The target was a carboxypeptidase regulatory-like domain-containing protein.

Target sequence: MSEAAGDRMLHQGQVLRDDGAPVPGALVAVVSGTAPTPEVGIRCDSEGRFRIALPPGRFRLTAHAPDGALGSTEIEAVGATAAAPVEIRIVLERSP

Starting minibinder sequence: SLYDRLNGIRVEFEEEEEINEDEEYTAYITLVMEDENGITYESLIRARTSRKEVYAIIEKNSDELLENIDYMEEEYGTGPATLVIRFRRRQ

Predicted structure:
């Protein structure tokens, strides 16, 4: 509809704890960015993996573990000319 | 229409609710979609509305909900969506 954002590409990602363990069922969301994105929360699979379609730009993502641990990252989403999108890693802060 | 794109609509109340259809509640309207890999996607609308009027809220937002369903199907390969409506008496 609107041509406000460029073509979206699917970026692979994974939510991890600070010791490197994957986080099943983590909830991932975009909290800010340089282009609009749908307001949709993404529940990671059993390996903490998720996929997110993003237009080119910079975006801040958050992840919430089922146990309450939180993490965030800022990423640069790539345009269609890239060989492959950069894999996104969201590392949670240490659980209390 | 939106309803043609849904697997179903579920309406849930707190256990002790004996419902006056005109009474205002906080409604949590969630569109839930799942892909073939078991990843789920949730889109939430919150509104102060009644049991009678909640469907007008859904219709008011139906173009956005349909755009979400189309987007998720195209980009993520999700199946039909389920619309879950939860009412809370307070807040």
């Amino acid at each position: 509809m609107s041509e406000a954002a460029g073509d979206r590409m699917l970026h692979q990602g994974q939510v991890l704890r600070d010791d490197g363990a994957p986080v099943p069922g983590a909830l991932v969301a975009v909290v800010s960015g340089t282009a609009p994105t749908p307001e949709v929360g993404i529940r990671c699979d059993s390996e903490g993996r998720f996929r997110i379609a993003l237009p080119p730009g910079r975006f801040r993502l958050t992840a919430h573990a089922p146990d309450g641990a939180l993490g965030s990252t800022e990423i640069e989403a790539v345009g269609a000319t890239a060989a492959a999108p950069v894999e996104i890693r969201i590392v949670l802060e240490r659980s209390p | 229409s939106l309803y043609d794109r849904l697997n179903g609509i579920r309406v849930e109340f707190e256990e002790e609710e004996e419902i006056n259809e005109d009474e205002e509640y906080t409604a949590y309207i969630t569109l839930v979609m799942e892909d073939e890999n078991g990843i789920t996607y949730e889109s939430l609308i919150r509104a102060r509305t009644s049991r009678k009027e909640v469907y007008a809220i859904i219709e008011k937002n139906s173009d956005e909900l349909l755009e979400n369903i189309d987007y998720m199907e195209e980009e993520y390969g999700t199946g039909p969506a389920t619309l879950v409506i939860r009412f809370r008496r307070r807040q």

All structures and binding effects described here came from computation, not from measurement.

## Trial 1: Position 76

With alanine in place of the binder's Tyr76, predicted binding weakened. In the starting design, this helix residue packed against target Leu10, Ile52 and Ala53. Its backbone formed a hydrogen bond with Arg51, and it made another to the backbone of Ala53. The variant could not be placed on the target with confidence, but a methyl group was presumably too small to cover this nonpolar patch. The starting design remained the incumbent.

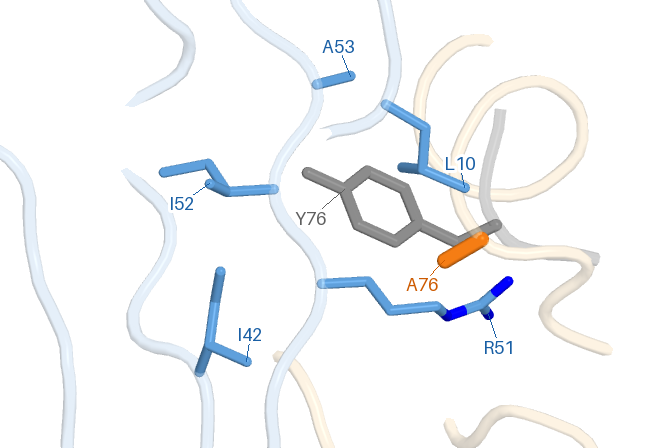
Alanine (orange) in place of Tyr76 (gray), overlaid on the earlier pose, with target Leu10, Ile42, Arg51, Ile52 and Ala53 in blue. These views use one predicted model apiece and draw its polar contacts as dashes; the text goes by what most predictions agree on, which may be fewer bonds.

## Trial 2: Position 76

In terms of predicted binding, histidine in place of Tyr76 was a step backward from the incumbent. Again, no reliable pose emerged. Histidine retains a flat ring, but a smaller and more polar one, which probably made a poor partner for target Leu10 and Ile52. Tyrosine was retained.

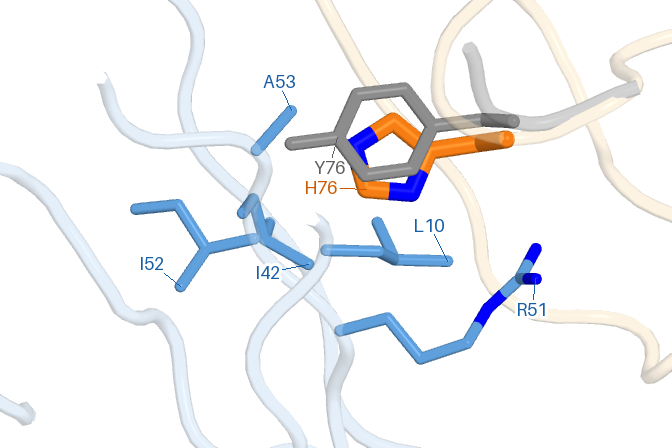
Histidine in place of Tyr76, overlaid on the earlier pose, with target Leu10, Arg51, Ile52 and Ala53.

## Trial 3: Position 41

With asparagine in place of Tyr41, the binder's modelled hold on the target loosened. Tyr41 rested on target Val40 and Ile42 from the binder's third strand, where its neighbors Thr40 and Glu42 formed backbone hydrogen bonds with target Arg43 and Gly41. The variant's binding mode was uncertain. Asparagine is short, polar and generally unfavorable in strands, so it may have compromised both the packing and the backbone pairing. The change was discarded.

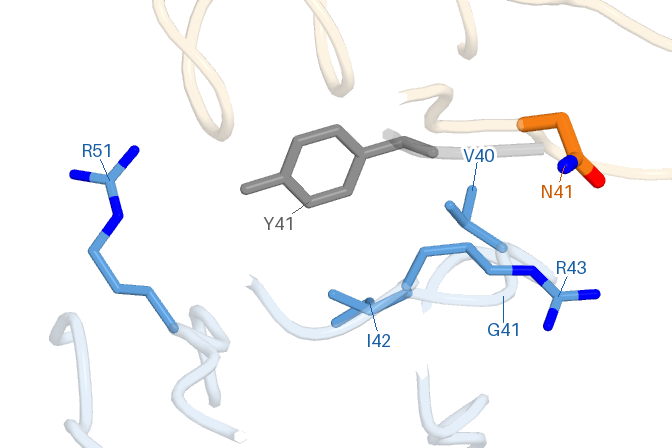
Asparagine in place of Tyr41, overlaid on the earlier pose, with target Val40, Gly41, Ile42 and Arg43.

## Trial 4: Position 71

With isoleucine in place of Tyr71, binding was predicted to weaken. From the binder's helix, the tyrosine had packed against target Arg8 and Pro38 and formed a hydrogen bond to the backbone of Ala53. No dependable pose was obtained for the variant. Flat rings pack well against proline and arginine, and a shorter, branched side chain probably could not reproduce that fit. The incumbent stood.

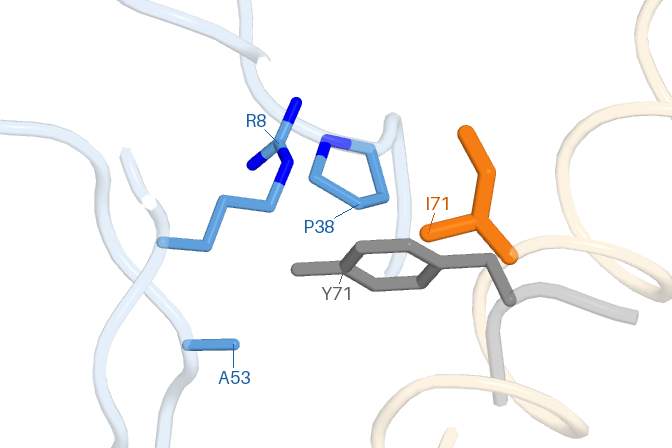
Isoleucine in place of Tyr71, with target Arg8, Pro38 and Ala53.

## Trial 5: Position 55

In terms of predicted binding, lysine in place of Tyr55 was an improvement over the incumbent. Neither residue made a persistent contact with the target from this helix position, so the contacts did not explain the gain. Lysine favors helices and is well solvated, which may have benefited the binder's own fold. The Lys55 variant became the incumbent.

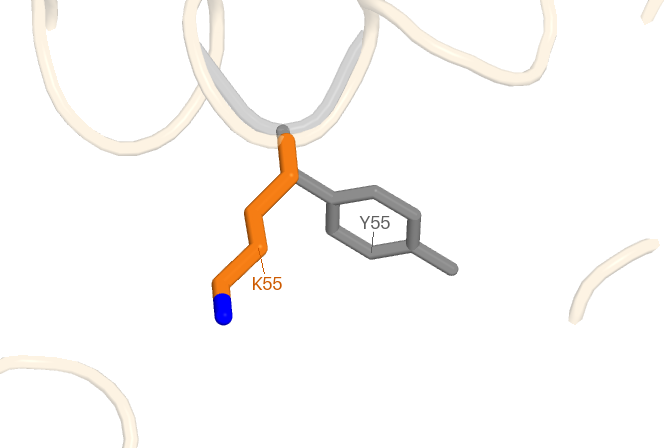
Lysine in place of Tyr55, with the earlier binder overlaid on the new pose and no target residue near enough to show.

## Trial 6: Position 64

With lysine in place of Glu64, the computed hold on the target tightened. This helix position had no lasting target contact before or after the change. Elsewhere, the binder's Tyr76 shifted its packing from target Ala53 to Arg51, an exchange that offered no clear explanation. The charge reversal may have eased repulsion within the acidic binder. Lys64 was carried forward alongside Lys55.

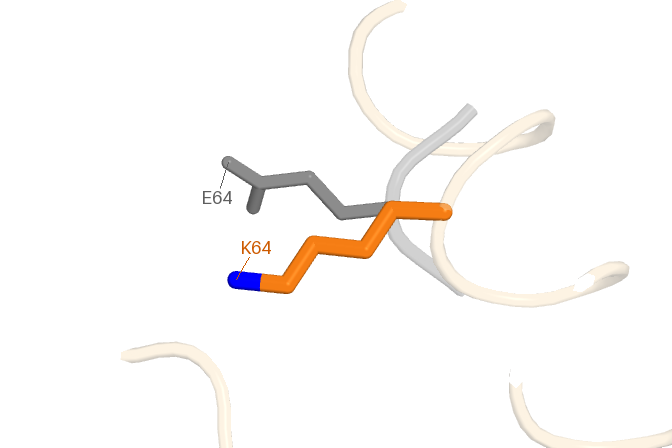
Lysine in place of Glu64, with no target residue in range.

## Trial 7: Position 75

With methionine in place of Glu75, predicted binding held steady. The glutamate, in the binder's helix, packed against target Ala53. Methionine kept that contact and also reached Ala5, while the binder's Tyr76 returned from Arg51 to Ala53. Both side chains offer methylene groups that can lie against an alanine, and the extra nonpolar contact brought no evident benefit. The incumbent kept Glu75.

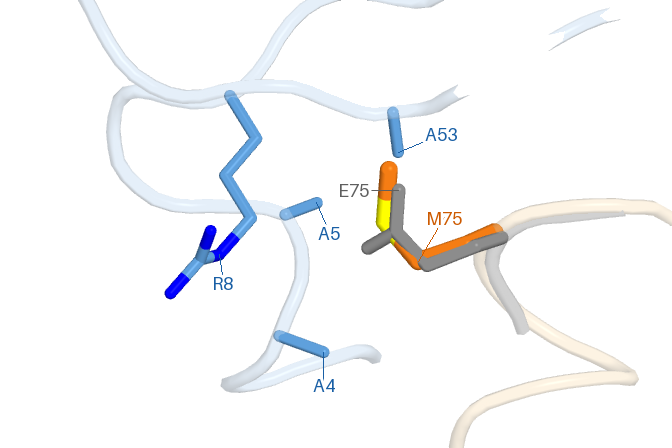
Methionine in place of Glu75, with target Ala4, Ala5, Arg8 and Ala53.

## Trial 8: Position 43

In terms of predicted binding, glycine in place of Ser43 was a large step backward. In the incumbent, this third-strand serine only grazed target Glu39 and Val40, as did the glycine. The one difference elsewhere was added packing of the binder's Tyr76 on Ala53, so lost contacts could not account for the result. Glycine makes a backbone more flexible, and it plausibly destabilized the strand immediately beside the segment that paired with the target. Serine was retained.

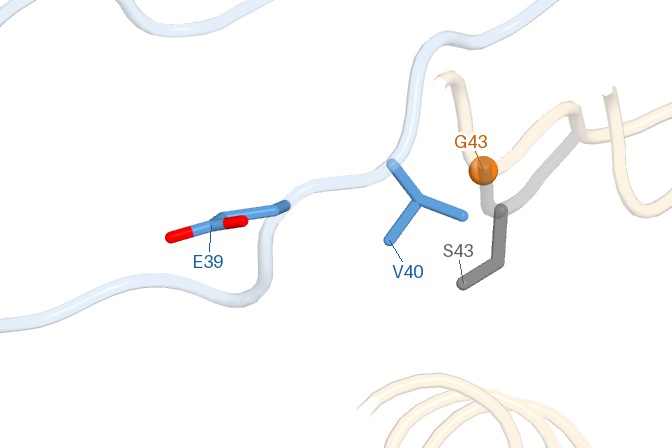
Glycine in place of Ser43, with target Glu39 and Val40.

## Trial 9: Position 68

With aspartate in place of Asn68, the binder's predicted grip tightened. Neither residue touched the target consistently. About one helical turn away, however, the binder's Tyr71 gained packing on target Val40, and Tyr76 exchanged Arg51 for Ala53. The new negative charge may have helped the helix settle against the target, although any such effect was indirect. Asp68 joined Lys55 and Lys64 in the incumbent.

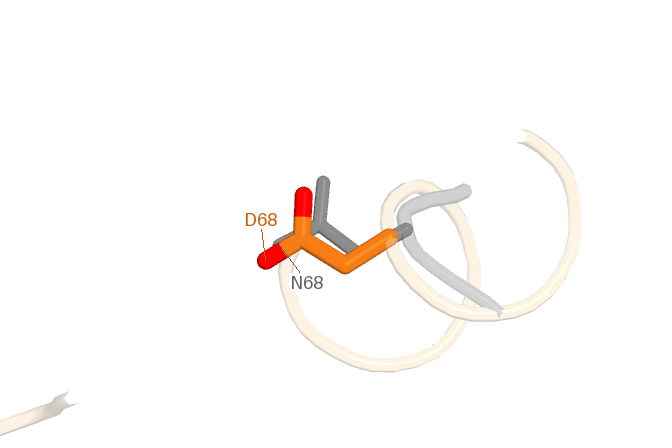
Aspartate in place of Asn68, with no target residue close enough to draw.

## Trial 10: Position 20

With lysine in place of Asn20, computed binding stayed about the same. The position lay in a binder loop and made no regular contact with the target in either form. Added positive charge away from the interface was thus not sufficient in itself to improve the prediction. The change was not adopted.

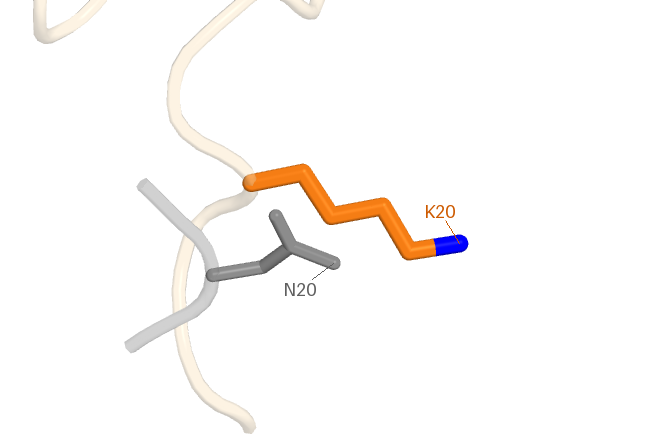
Lysine in place of Asn20, with no target residue nearby.

## Trial 11: Position 28

In terms of modelled binding, glutamate in place of Tyr28 was a setback. Neither side chain engaged the target steadily from this position in the binder's second strand. Nevertheless, the binder's Ile39 lost its packing on target Asp45 and Arg49, and Tyr71 lost Val40. Tyrosine suits strands better than glutamate does, so it may have supported the sheet that positioned the contacting residues. Tyr28 was kept.

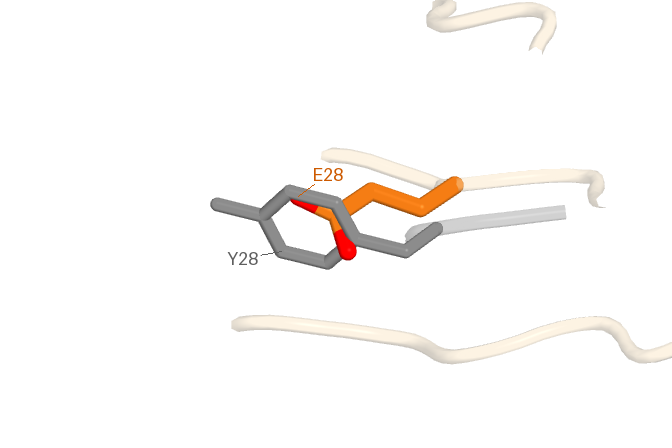
Glutamate in place of Tyr28, with no target residue within range.

## Trial 12: Position 39

With aspartate in place of Ile39, the predicted hold on the target loosened greatly. From the third strand, isoleucine had packed against target Asp45, Arg49 and Phe50, whereas aspartate merely brushed Asp45. The change removed a nonpolar, strand-favoring side chain and put a negative charge near a target carboxylate, both likely penalties.

The binder's helix contacts also rearranged. Tyr71 lost target Val40, Glu75 lost Ala53, and Tyr76 lost its backbone hydrogen bond to Arg51. New packing of Asp68 on Val40, and of Tyr71 and Glu75 on Arg8, evidently did not compensate. The incumbent was unchanged.

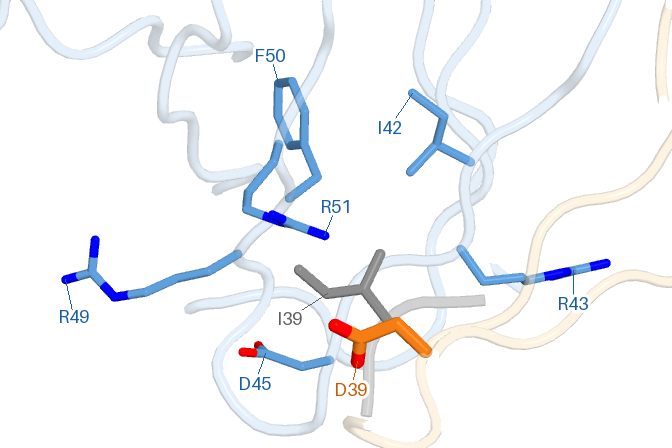
Aspartate in place of Ile39, with target Arg43, Asp45, Arg49 and Phe50.

## Trial 13: Position 76

With phenylalanine in place of Tyr76, binding was predicted to hold steady. The ring still packed on target Leu10, Ile52 and Ala53, added Arg51, and left the backbone hydrogen bond to Arg51 intact. The binder's Tyr71 also gained contact with Arg8. The hydrogen bond to the Ala53 backbone disappeared at no apparent net cost. Together with the alanine and histidine results, this suggested that the six-membered ring mattered more than its hydroxyl. The incumbent kept tyrosine.

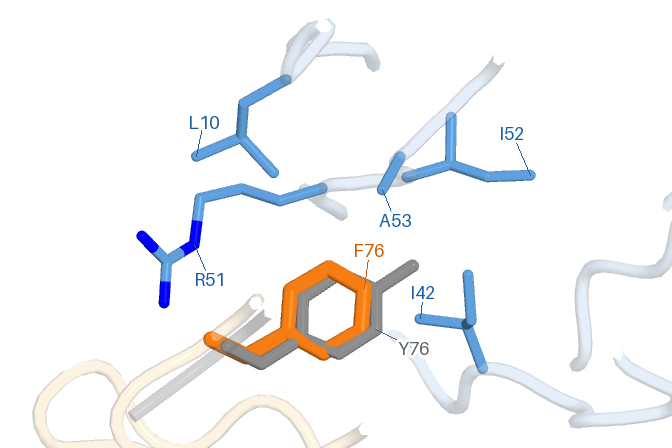
Phenylalanine in place of Tyr76, with target Leu10, Arg51, Ile52 and Ala53.

## Trial 14: Position 71

In terms of predicted binding, phenylalanine in place of Tyr71 was neither a gain nor a loss. In the incumbent, tyrosine lay against target Pro38 and Val40, while phenylalanine lay against Arg8 and Pro38. Elsewhere in the binder, Tyr41 picked up Val40, Ile39 lost Arg49, and Glu75 lost a salt bridge with Arg8. The hydroxyl appeared dispensable here too, provided a similar ring stayed on the proline. Tyr71 remained.

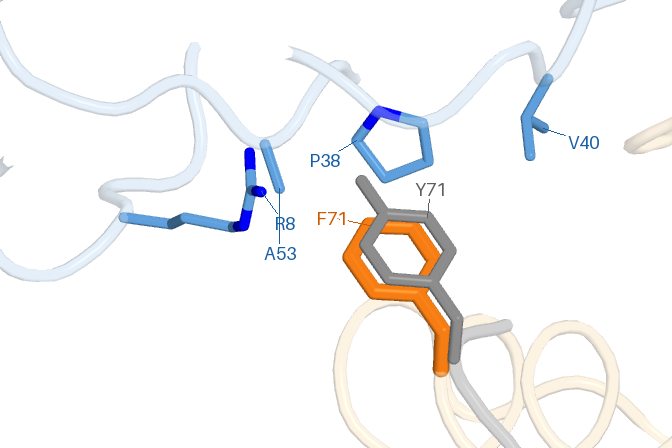
Phenylalanine in place of Tyr71, with target Arg8, Pro38 and Val40.

## Trial 15: Position 71

With tryptophan in place of Tyr71, the modelled hold on the target slackened. Like phenylalanine, tryptophan packed on target Arg8 and Pro38 instead of Pro38 and Val40, and the salt bridge between the binder's Glu75 and Arg8 was lost. The binder's Tyr76 gained packing on Arg51. Because the tolerated phenylalanine had caused the same losses, they did not explain the decline. The bulkier double ring may simply have fitted less well. The change was rejected.

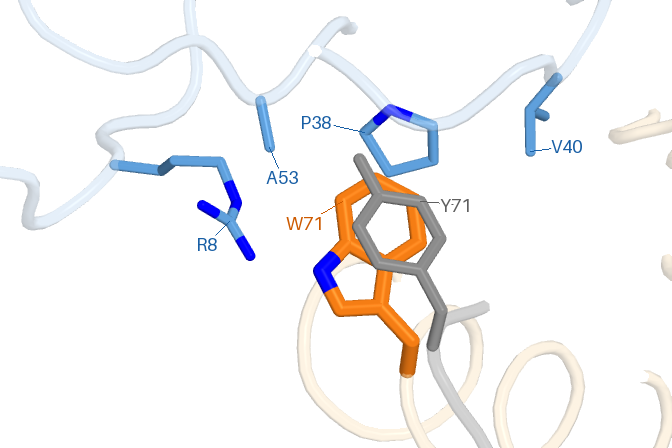
Tryptophan in place of Tyr71, with target Arg8, Pro38 and Val40.

## Trial 16: Position 75

With methionine in place of Glu75, now on the incumbent carrying Asp68, predicted binding again held steady. Here the glutamate formed a salt bridge with target Arg8 and packed on Ala53. Methionine preserved only the packing, and the binder's Tyr71 lost contact with Val40. The salt bridge therefore seemed to contribute little on balance, as is common for ion pairs exposed to water. Glu75 was retained.

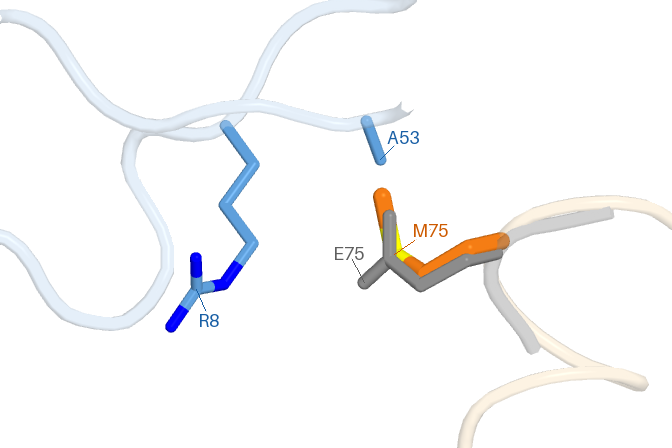
Methionine in place of Glu75, with target Arg8 and Ala53.

## Trial 17: Position 71

In terms of predicted binding, valine in place of Tyr71 was a step down from the incumbent. Tyrosine had packed on target Pro38 and Val40, but valine scarcely reached Pro38. The binder's Met72 gained packing on that proline, while Ile39 lost Arg49. Valine, like isoleucine, lacks a flat face and branches close to the backbone, which probably suited neither this surface nor the helix. The incumbent stood.

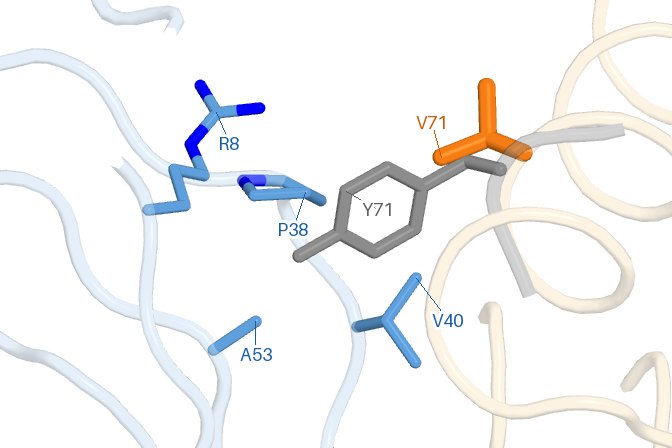
Valine in place of Tyr71, with target Arg8, Pro38 and Val40.

## Final design and target preferences

The best design was the incumbent established in trial 9, with lysine in place of Tyr55, lysine in place of Glu64 and aspartate in place of Asn68. Its predicted binding was far better than that of the starting design, and its interface was modelled with confidence, although none of the three new residues contacted the target steadily.

Final sequence: SLYDRLNGIRVEFEEEEEINEDEEYTAYITLVMEDENGITYESLIRARTSRKEVKAIIEKNSDKLLEDIDYMEEEYGTGPATLVIRFRRRQ

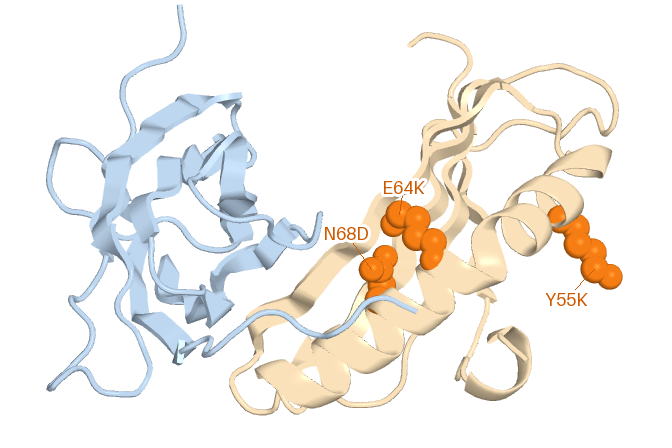
The final complex, with the target in pale blue, the binder in pale orange and the side chains that differ from the start as orange spheres.

The predictions favored a binder that engaged this target with both a strand and a helix. In the strand, Thr40 and Glu42 paired through their backbones with target Arg43 and Gly41. Salt bridges joined the binder's Glu42 to Arg43 and its Asp35 to Arg51, though neither was tested. The preferred strand side chains were hydrophobic: Ile39 against target Asp45, Arg49 and Phe50, and Tyr41 against Ile42. The predictions argued against aspartate at binder position 39, asparagine at 41, glycine at 43 and glutamate at 28.

In the helix, the predictions favored tyrosine or phenylalanine at position 76, over target Leu10, Ile52 and Ala53, and at position 71, against Pro38. Alanine and histidine were disfavored at 76, as were isoleucine, valine and tryptophan at 71. The binder's Met72 covered target Val40 but was not varied, and position 75 accepted either glutamate or methionine beside Ala53. With these contacts in place, the predicted gains came from charged residues elsewhere on the helix: Lys55, Lys64 and Asp68.